# Design review: a minibinder for an Actinomycetes polyketide cyclase

The target was a polyketide cyclase from Actinomycetes.

Target sequence: MSATPLAEETGHVDRAPAEVRRALVAMFSDGYLKVEERDDLVAVQGGWWYRGEYRLAPEGDGTRITHRVLNVAPRGRWAVPLANRFFVGFRERTREGFAGTLRALSR

Starting binder: GKFPYYSLKKNKKLKKKLKDKGFSEDQIDAYLDALEDLYEKQDFVYGVKYDEDDDSIEIYMKKPKNKNILKFEFPGFEIEELDDDTVRLRFRLN

The predicted pose of the binder on its target:
Amino acid sequence: MSATPLAEETGHVDRAPAEVRRALVAMFSDGYLKVEERDDLVAVQGGWWYRGEYRLAPEGDGTRITHRVLNVAPRGRWAVPLANRFFVGFRERTREGFAGTLRALSR
Amino acid sequence: GKFPYYSLKKNKKLKKKLKDKGFSEDQIDAYLDALEDLYEKQDFVYGVKYDEDDDSIEIYMKKPKNKNILKFEFPGFEIEELDDDTVRLRFRLN
């Protein structure tokens, strides 16, 4: 898999990285998405091109989360077109979704 | 079952529409190839077509449990529930 991030957001949660990792897995484990878990990463994969990564690093007593969205189209002849018309508002929607994820993790 | 498919890559009207909107031929070919691959390779996709009357690219697919992911995976498409099992994604070209 090879891709340039379409969006990147960074945030912080006052929970230990292992705790955050398990909460993310639980949050995304039912439905359309396939979830991958590693020590410092939770990744979610859609049915076409969408891959969302949540990279975890210790930060103080909590966790710094870097969320990246990647184009990982399975038949790599081409990446999903990045024409402005197709991705209008995509970065803002990603930011809003990530903020919601941070709020859910902080409870 | 899948709906009948008519090749988008061979649809000259669709390609001209996309070209008139400022997309390069390489972008158009890559995008239409991806839609055809989606139709051919993914069990959850029931149909892909260009609707000349609505001037839209339409994708018919199985309704996912969490429809919100479709906003991210299919940016710019309008999402409409057709029945308990199916959603239609519509990308308007006008």

Nothing was measured at the bench; every structure and binding outcome here was a computed prediction.

## Alanine 30 to methionine, proline 75 to valine

In the starting binder, Ala30 rested against target Trp78, and Pro75 against target Phe86 and Phe87. In the model, the two substitutions appeared to leave binding about the same, and neither was kept. Met30 still met Trp78, while Val75 exchanged Phe86 for target Phe90, suggesting an even trade of nonpolar contacts.

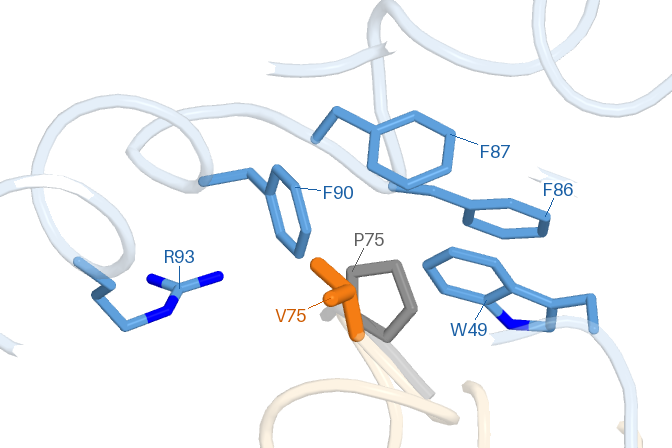
Proline 75 to valine near target Phe86, Phe87 and Phe90, with the old side chain gray, the new one orange and target residues blue. These views use one predicted model apiece and draw its polar contacts as dashes; the text goes by what most predictions agree on, which may be fewer bonds.

## Tyrosine 31 to valine, lysine 65 to glutamine, phenylalanine 74 to valine

Binder Tyr31 had no stable contact, Lys65 touched target Asp30, and Phe74 lay against target Trp48. This candidate was predicted to be a looser partner and was dropped. It could not be placed reliably, so lost aromatic packing on Trp48 was only a possible cause.

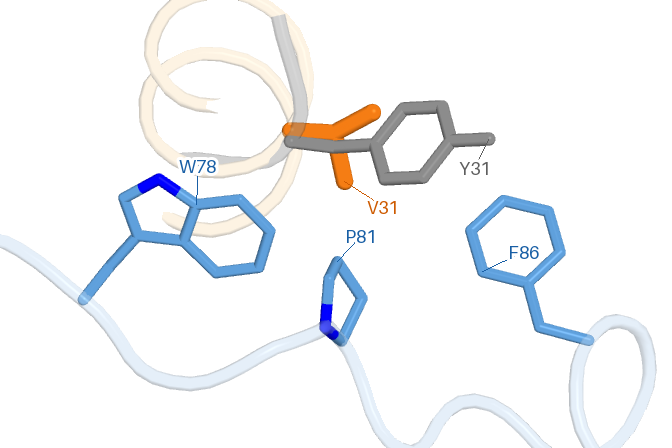
Tyrosine 31 to valine, overlaid on the earlier pose near target Trp78, Pro81 and Phe86.

## Alanine 30 to tyrosine, glutamate 73 to tryptophan, phenylalanine 74 to aspartate

Binder Glu73 hydrogen-bonded to target Tyr32 and the target backbone from Gly47 to Tyr50. Binder Ala30 and Phe74 touched target Trp78 and Trp48, respectively. The modelled interface bound worse, and the starting design stayed. No dependable pose emerged, but tryptophan probably could not reproduce a carboxylate's hydrogen bonds.

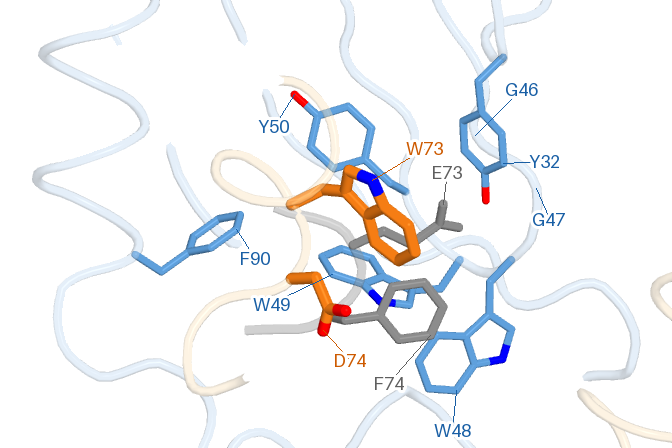
Glutamate 73 to tryptophan and phenylalanine 74 to aspartate, overlaid on the earlier pose near target Tyr32, Trp48 and Tyr50.

## Lysine 21 to methionine, tyrosine 31 to methionine, valine 45 to isoleucine

Lys21, in the binder's first helix, grazed target Arg85; binder Tyr31 and Val45 had no lasting contacts. With these substitutions, the binder improved in predicted binding and became the current lead. The Met21 backbone hydrogen-bonded to Arg85, Met31 reached target Leu82, and Ile45 stayed unengaged. Flexible, nonpolar methionine plausibly suited Leu82, though no substitution was tested alone.

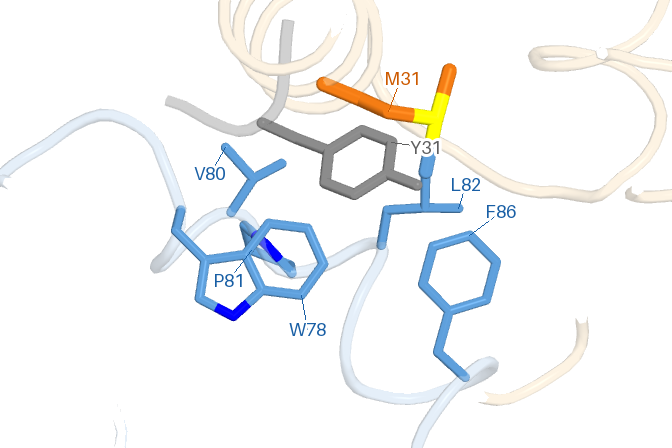
Tyrosine 31 to methionine near target Trp78, Leu82 and Phe86.

## Phenylalanine 23 to leucine, alanine 30 to phenylalanine, glutamate 73 to valine

Binder Phe23 lay against target Leu82 and Arg85, Ala30 now lacked a partner, and Glu73 retained its hydrogen bonds. The substitutions greatly weakened predicted binding and were discarded. Without a trustworthy pose the cause stayed open, although losing those bonds without compensation may have contributed.

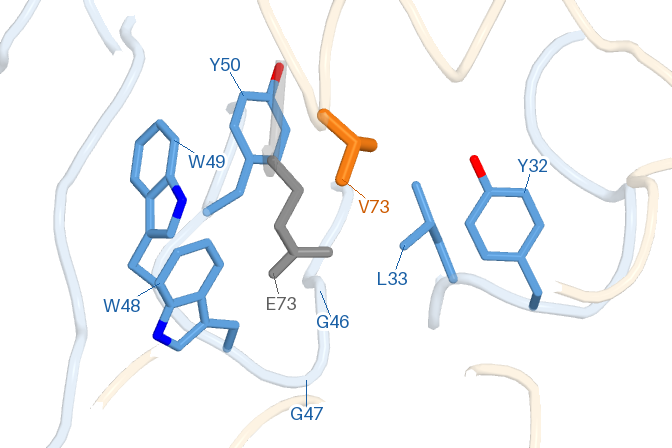
Glutamate 73 to valine near target Tyr32, Trp49 and Tyr50.

## Glutamine 27 to glutamate, aspartate 37 to glutamate, isoleucine 69 to tyrosine, glutamate 73 to isoleucine

In the binder's second helix, Gln27 touched target Pro81 and Asp37 had no regular partner. In its third, Ile69 sat against target Tyr32, Leu33 and Tyr50, beside the bonds made by Glu73. This set was predicted to be highly detrimental to binding and was rejected. Its placement was uncertain; tyrosine may have crowded the site while isoleucine removed polar contacts.

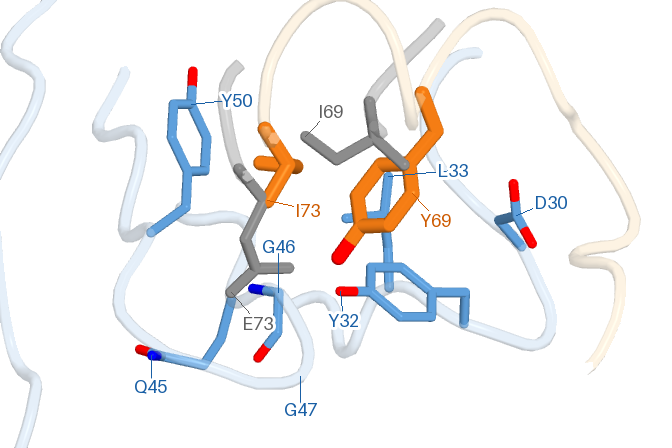
Glutamate 73 to isoleucine and isoleucine 69 to tyrosine, overlaid on the earlier pose near target Tyr32, Leu33 and Tyr50.

## Aspartate 37 to serine, phenylalanine 72 to isoleucine, phenylalanine 91 to valine

Binder Asp37 was unengaged, Phe72 touched target Tyr50, Phe90 and Arg93, and Phe91 met target Phe86. In the model, the substitutions appeared to leave the binder worse at binding, so the current lead stood. No reliable complex formed, perhaps because smaller, branched hydrocarbons covered those aromatic surfaces less well.

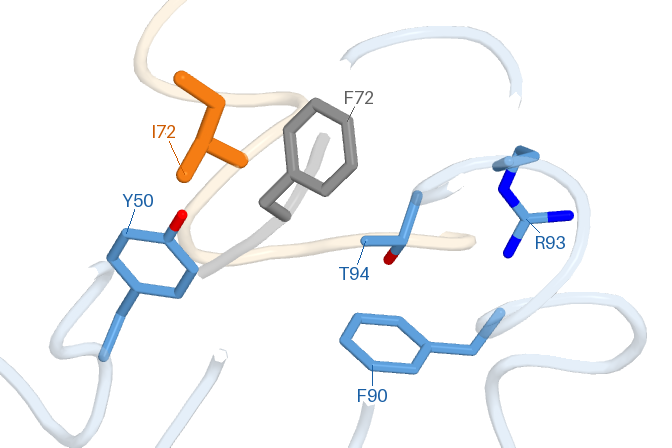
Phenylalanine 72 to isoleucine near target Tyr50, Phe90 and Arg93.

## Phenylalanine 23 to tryptophan, alanine 30 to isoleucine, methionine 31 to leucine, methionine 61 to aspartate

Binder Phe23 and Met31 shared target Leu82, Ala30 had no stable contact, and Met61, on a strand, touched target Tyr32. The prediction was a much looser partner, which was set aside. Its pose was unresolved, but replacing nonpolar packing on Tyr32 with a charge was one plausible cost.

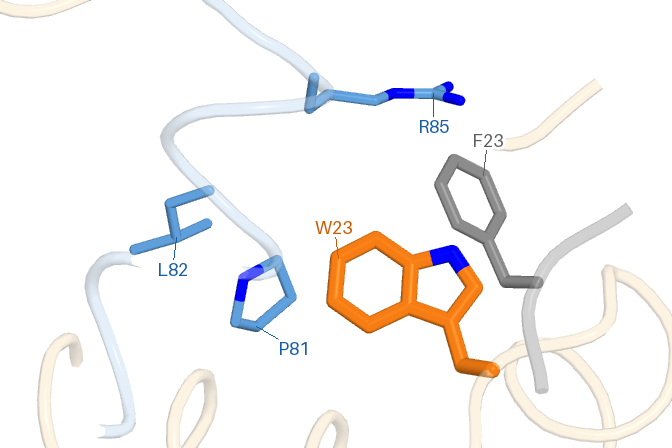
Phenylalanine 23 to tryptophan near target Pro81, Leu82 and Arg85.

## Methionine 21 to glutamate, asparagine 66 to serine

Binder Met21 and Asn66 hydrogen-bonded through their backbones to target Arg85 and Asp30, respectively. The computed interface bound much as before, and the current lead was retained. Glu21 formed a salt bridge with Arg85, but Ser66 only brushed Asp30, and binder Phe23 and Met31 left target Leu82. The gain and losses may have cancelled.

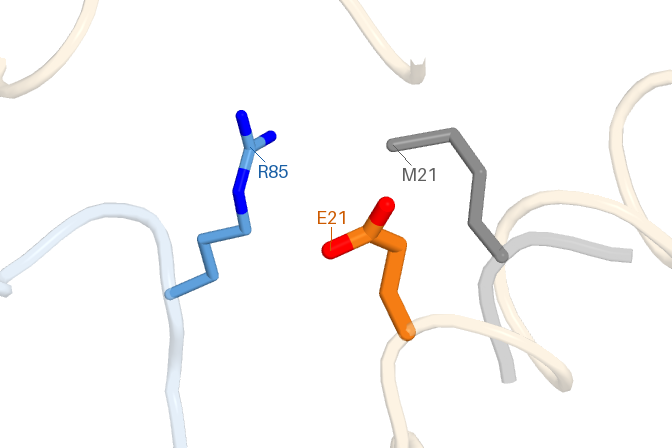
Methionine 21 to glutamate beside target Arg85.

## Aspartate 33 to alanine, alanine 34 to leucine, leucine 70 to lysine, phenylalanine 77 to leucine

Binder Ala34 and Leu70 lightly touched target Trp48 and Tyr32, respectively, while binder Asp33 and Phe77 made no consistent contact. Carrying these substitutions, the binder was severely impaired in predicted binding and went no further. It had no dependable pose, and the sparse original contacts did not explain so large a loss.

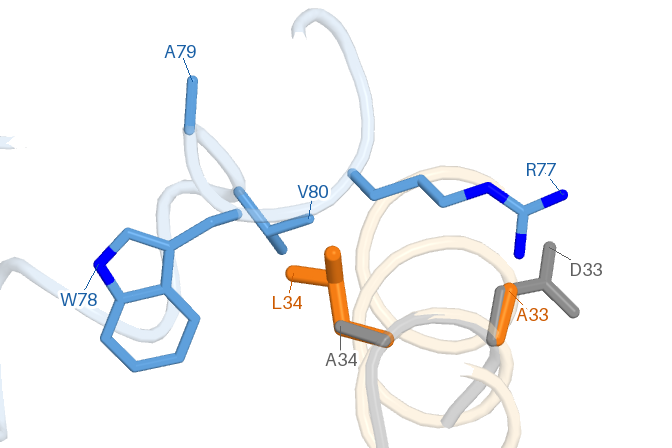
Alanine 34 to leucine and aspartate 33 to alanine, overlaid on the earlier pose near target Arg77 and Trp78.

## Phenylalanine 72 to glutamate, glutamate 73 to valine

In the binder's third helix, Phe72 lay against target Tyr50, Phe90 and Arg93, while Glu73 bonded to target Tyr32 and the backbone from Gly47 to Tyr50. Together, the substitutions greatly improved predicted binding, and this candidate became the current lead.

The pose shifted. Glu72 hydrogen-bonded to target Tyr50, His67 and the Phe98 backbone. Val73 leaned on Tyr50 and kept the bond from its own backbone to target Trp49. Binder Lys65 and Asn66 reached target Met27, although Met21 lost its bond to target Arg85.

Val73 had already appeared in a much poorer candidate that retained Phe72. The carboxylate at position 72 may therefore have supplied a replacement polar anchor, though neither substitution was isolated.

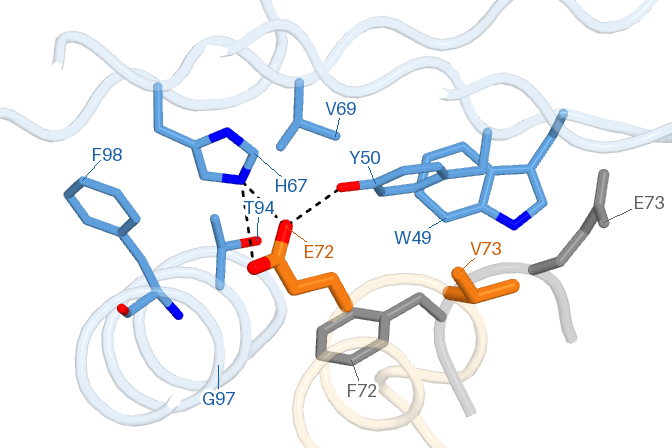
Phenylalanine 72 to glutamate and glutamate 73 to valine near target Trp49, Tyr50, His67 and Phe98.

## Aspartate 37 to leucine, isoleucine 69 to valine, lysine 71 to aspartate, arginine 92 to asparagine

Binder Asp37 now formed a salt bridge with target Arg77, and Ile69 nestled against target Phe28, Leu33 and Tyr50. Lys71 lay along target Arg93, Glu96 and Gly97, while binder Arg92 skimmed target Arg85. The combination was predicted to be strongly detrimental to binding and was dropped.

Leu37 lost the bridge, Val69 kept only Phe28, and binder Glu72 lost its bond to target Phe98. These losses apparently outweighed a salt bridge from Asp71 to Arg93 and a backbone bond from Asn92 to Arg85.

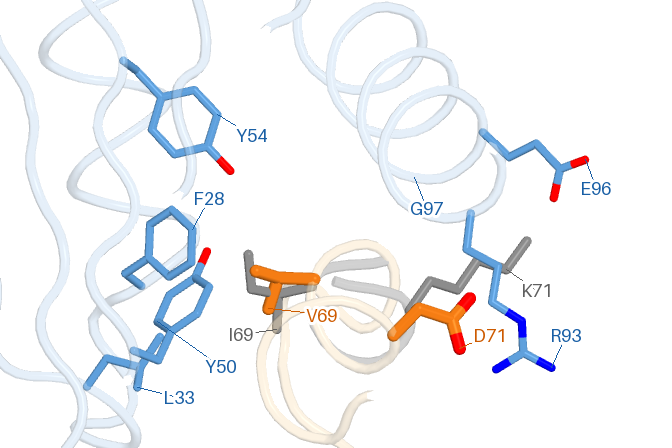
Isoleucine 69 to valine and lysine 71 to aspartate near target Phe28, Leu33, Tyr50 and Arg93.

## Serine 7 to asparagine, methionine 31 to phenylalanine, leucine 38 to methionine, glutamine 42 to aspartate

Binder Met31 touched target Leu82 and Gln42 grazed target Gly47; binder Ser7 and Leu38 had no stable partners. In the model, these substitutions appeared to leave the binder better at binding, and all entered the current lead.

Phe31 settled against target Trp48, Trp78 and Phe86, and Met38 also reached Trp48. Asn7 stayed unengaged, and Asp42 only brushed target Tyr32. Fuller coverage of the aromatic patch seemed the likeliest reason for the joint gain.

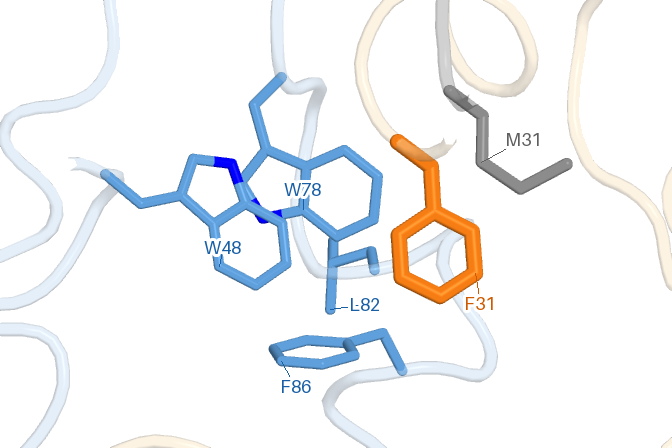
Methionine 31 to phenylalanine among target Trp48, Trp78, Leu82 and Phe86.

## Phenylalanine 44 to aspartate, valine 73 to leucine, glycine 76 to asparagine

Binder Phe44 covered the target loop from Asp30 to Tyr32, Val73 met target Trp49 and Tyr50, and Gly76 shared a backbone hydrogen bond with target Phe86. This candidate was expected to be a far looser partner and was rejected.

Asp44 bonded to the backbone of target Gly31, Leu73 added target Tyr32 and Leu33, and Asn76 bonded to target Phe86, Val88 and Arg93. However, binder Lys65 lost target Ala26 and Met27, and binder Ile69 lost Tyr32. The new bonds perhaps could not repay the lost packing and the cost of stripping water from polar groups.

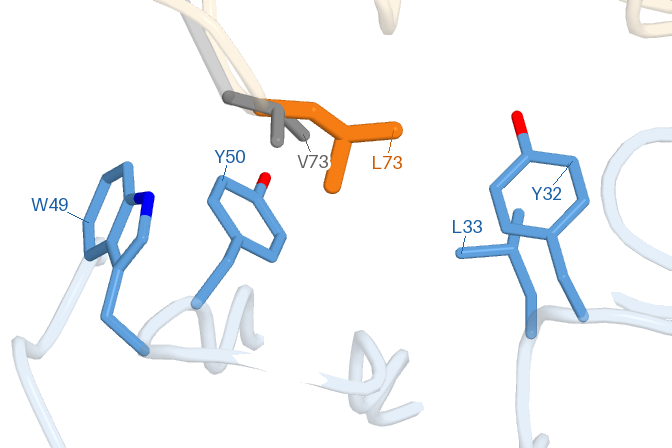
Valine 73 to leucine near target Tyr32, Leu33, Trp49 and Tyr50.

## Phenylalanine 23 to valine, asparagine 66 to isoleucine, valine 73 to isoleucine, phenylalanine 91 to isoleucine

Binder Phe23 touched target Trp78, Asn84 and Arg85, and Asn66 hydrogen-bonded to target Thr101. Val73 rested on target Tyr50, and Phe91 on target Arg85 and Phe86. The modelled interface bound far worse, leaving the current lead in place.

Val23 moved to target Pro81 and Leu82, Ile66 lost the Thr101 bond, Ile73 added target Leu33, and Ile91 kept the same partners. The missing bond and aromatic rings may have mattered more than the extra reach at position 73.

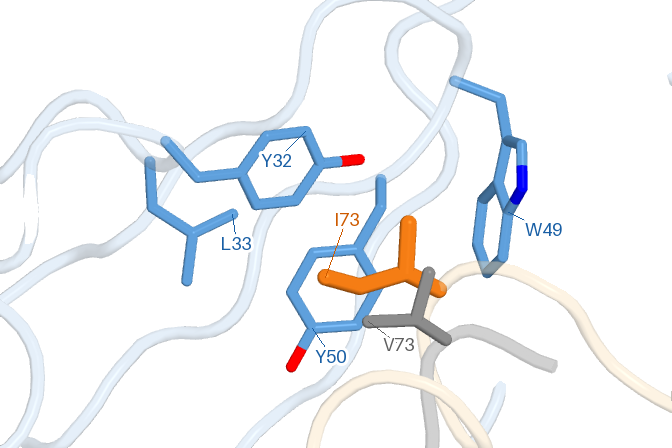
Valine 73 to isoleucine near target Leu33, Trp49 and Tyr50.

## Proline 64 to serine, glutamate 72 to arginine

Binder Pro64 sat against target Tyr32, and Glu72 bonded to target Tyr50, His67 and Phe98. With both substitutions, predicted binding was heavily impaired, and neither was kept. No credible pose emerged. Long, positive arginine probably could not replace the carboxylate as a hydrogen-bond acceptor, and serine may have loosened the binder's loop.

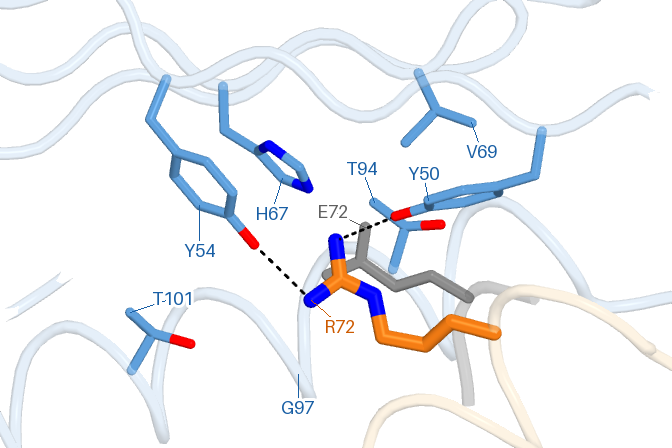
Glutamate 72 to arginine near target Tyr50, His67 and Thr94.

## The final design and what the target favored

The best design was the candidate that introduced Asn7, Phe31, Met38 and Asp42, carrying forward Met21, Ile45, Glu72 and Val73. It was predicted to bind far better than the start, with a confidently modelled interface.

Final binder: GKFPYYNLKKNKKLKKKLKDMGFSEDQIDAFLDALEDMYEKDDFIYGVKYDEDDDSIEIYMKKPKNKNILKEVFPGFEIEELDDDTVRLRFRLN

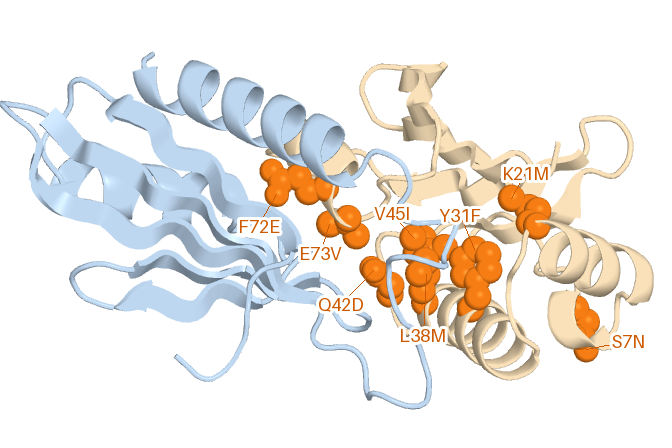
The final complex, with the target pale blue, the binder pale orange and side chains that differ from the start as orange spheres.

The predictions favored a polar anchor flanked by nonpolar packing. On the binder's third helix, that meant glutamate at 72 facing target Tyr50 and His67, paired with compact valine at 73, and isoleucine at 69 against target Phe28, Tyr32, Leu33 and Tyr50. On the second helix, it meant an aromatic ring at 31 for target Trp48, Trp78 and Phe86, supported by flexible, nonpolar methionine at 38.

Around these, the favored binder kept Phe23 and Phe91 against the target loop containing Arg85, and Phe44, Met61 and Pro64 against target Tyr32. Binder Lys65, Asn66 and Gly76 supplied further hydrogen bonds.

The predictions disfavored sets that removed the anchoring carboxylate without replacement, shrank contacting phenylalanines, resized binder Ile69, or put aspartate at 44 or 61. An added salt bridge did not ensure a gain. Because substitutions always came in groups, each positional preference remained an inference.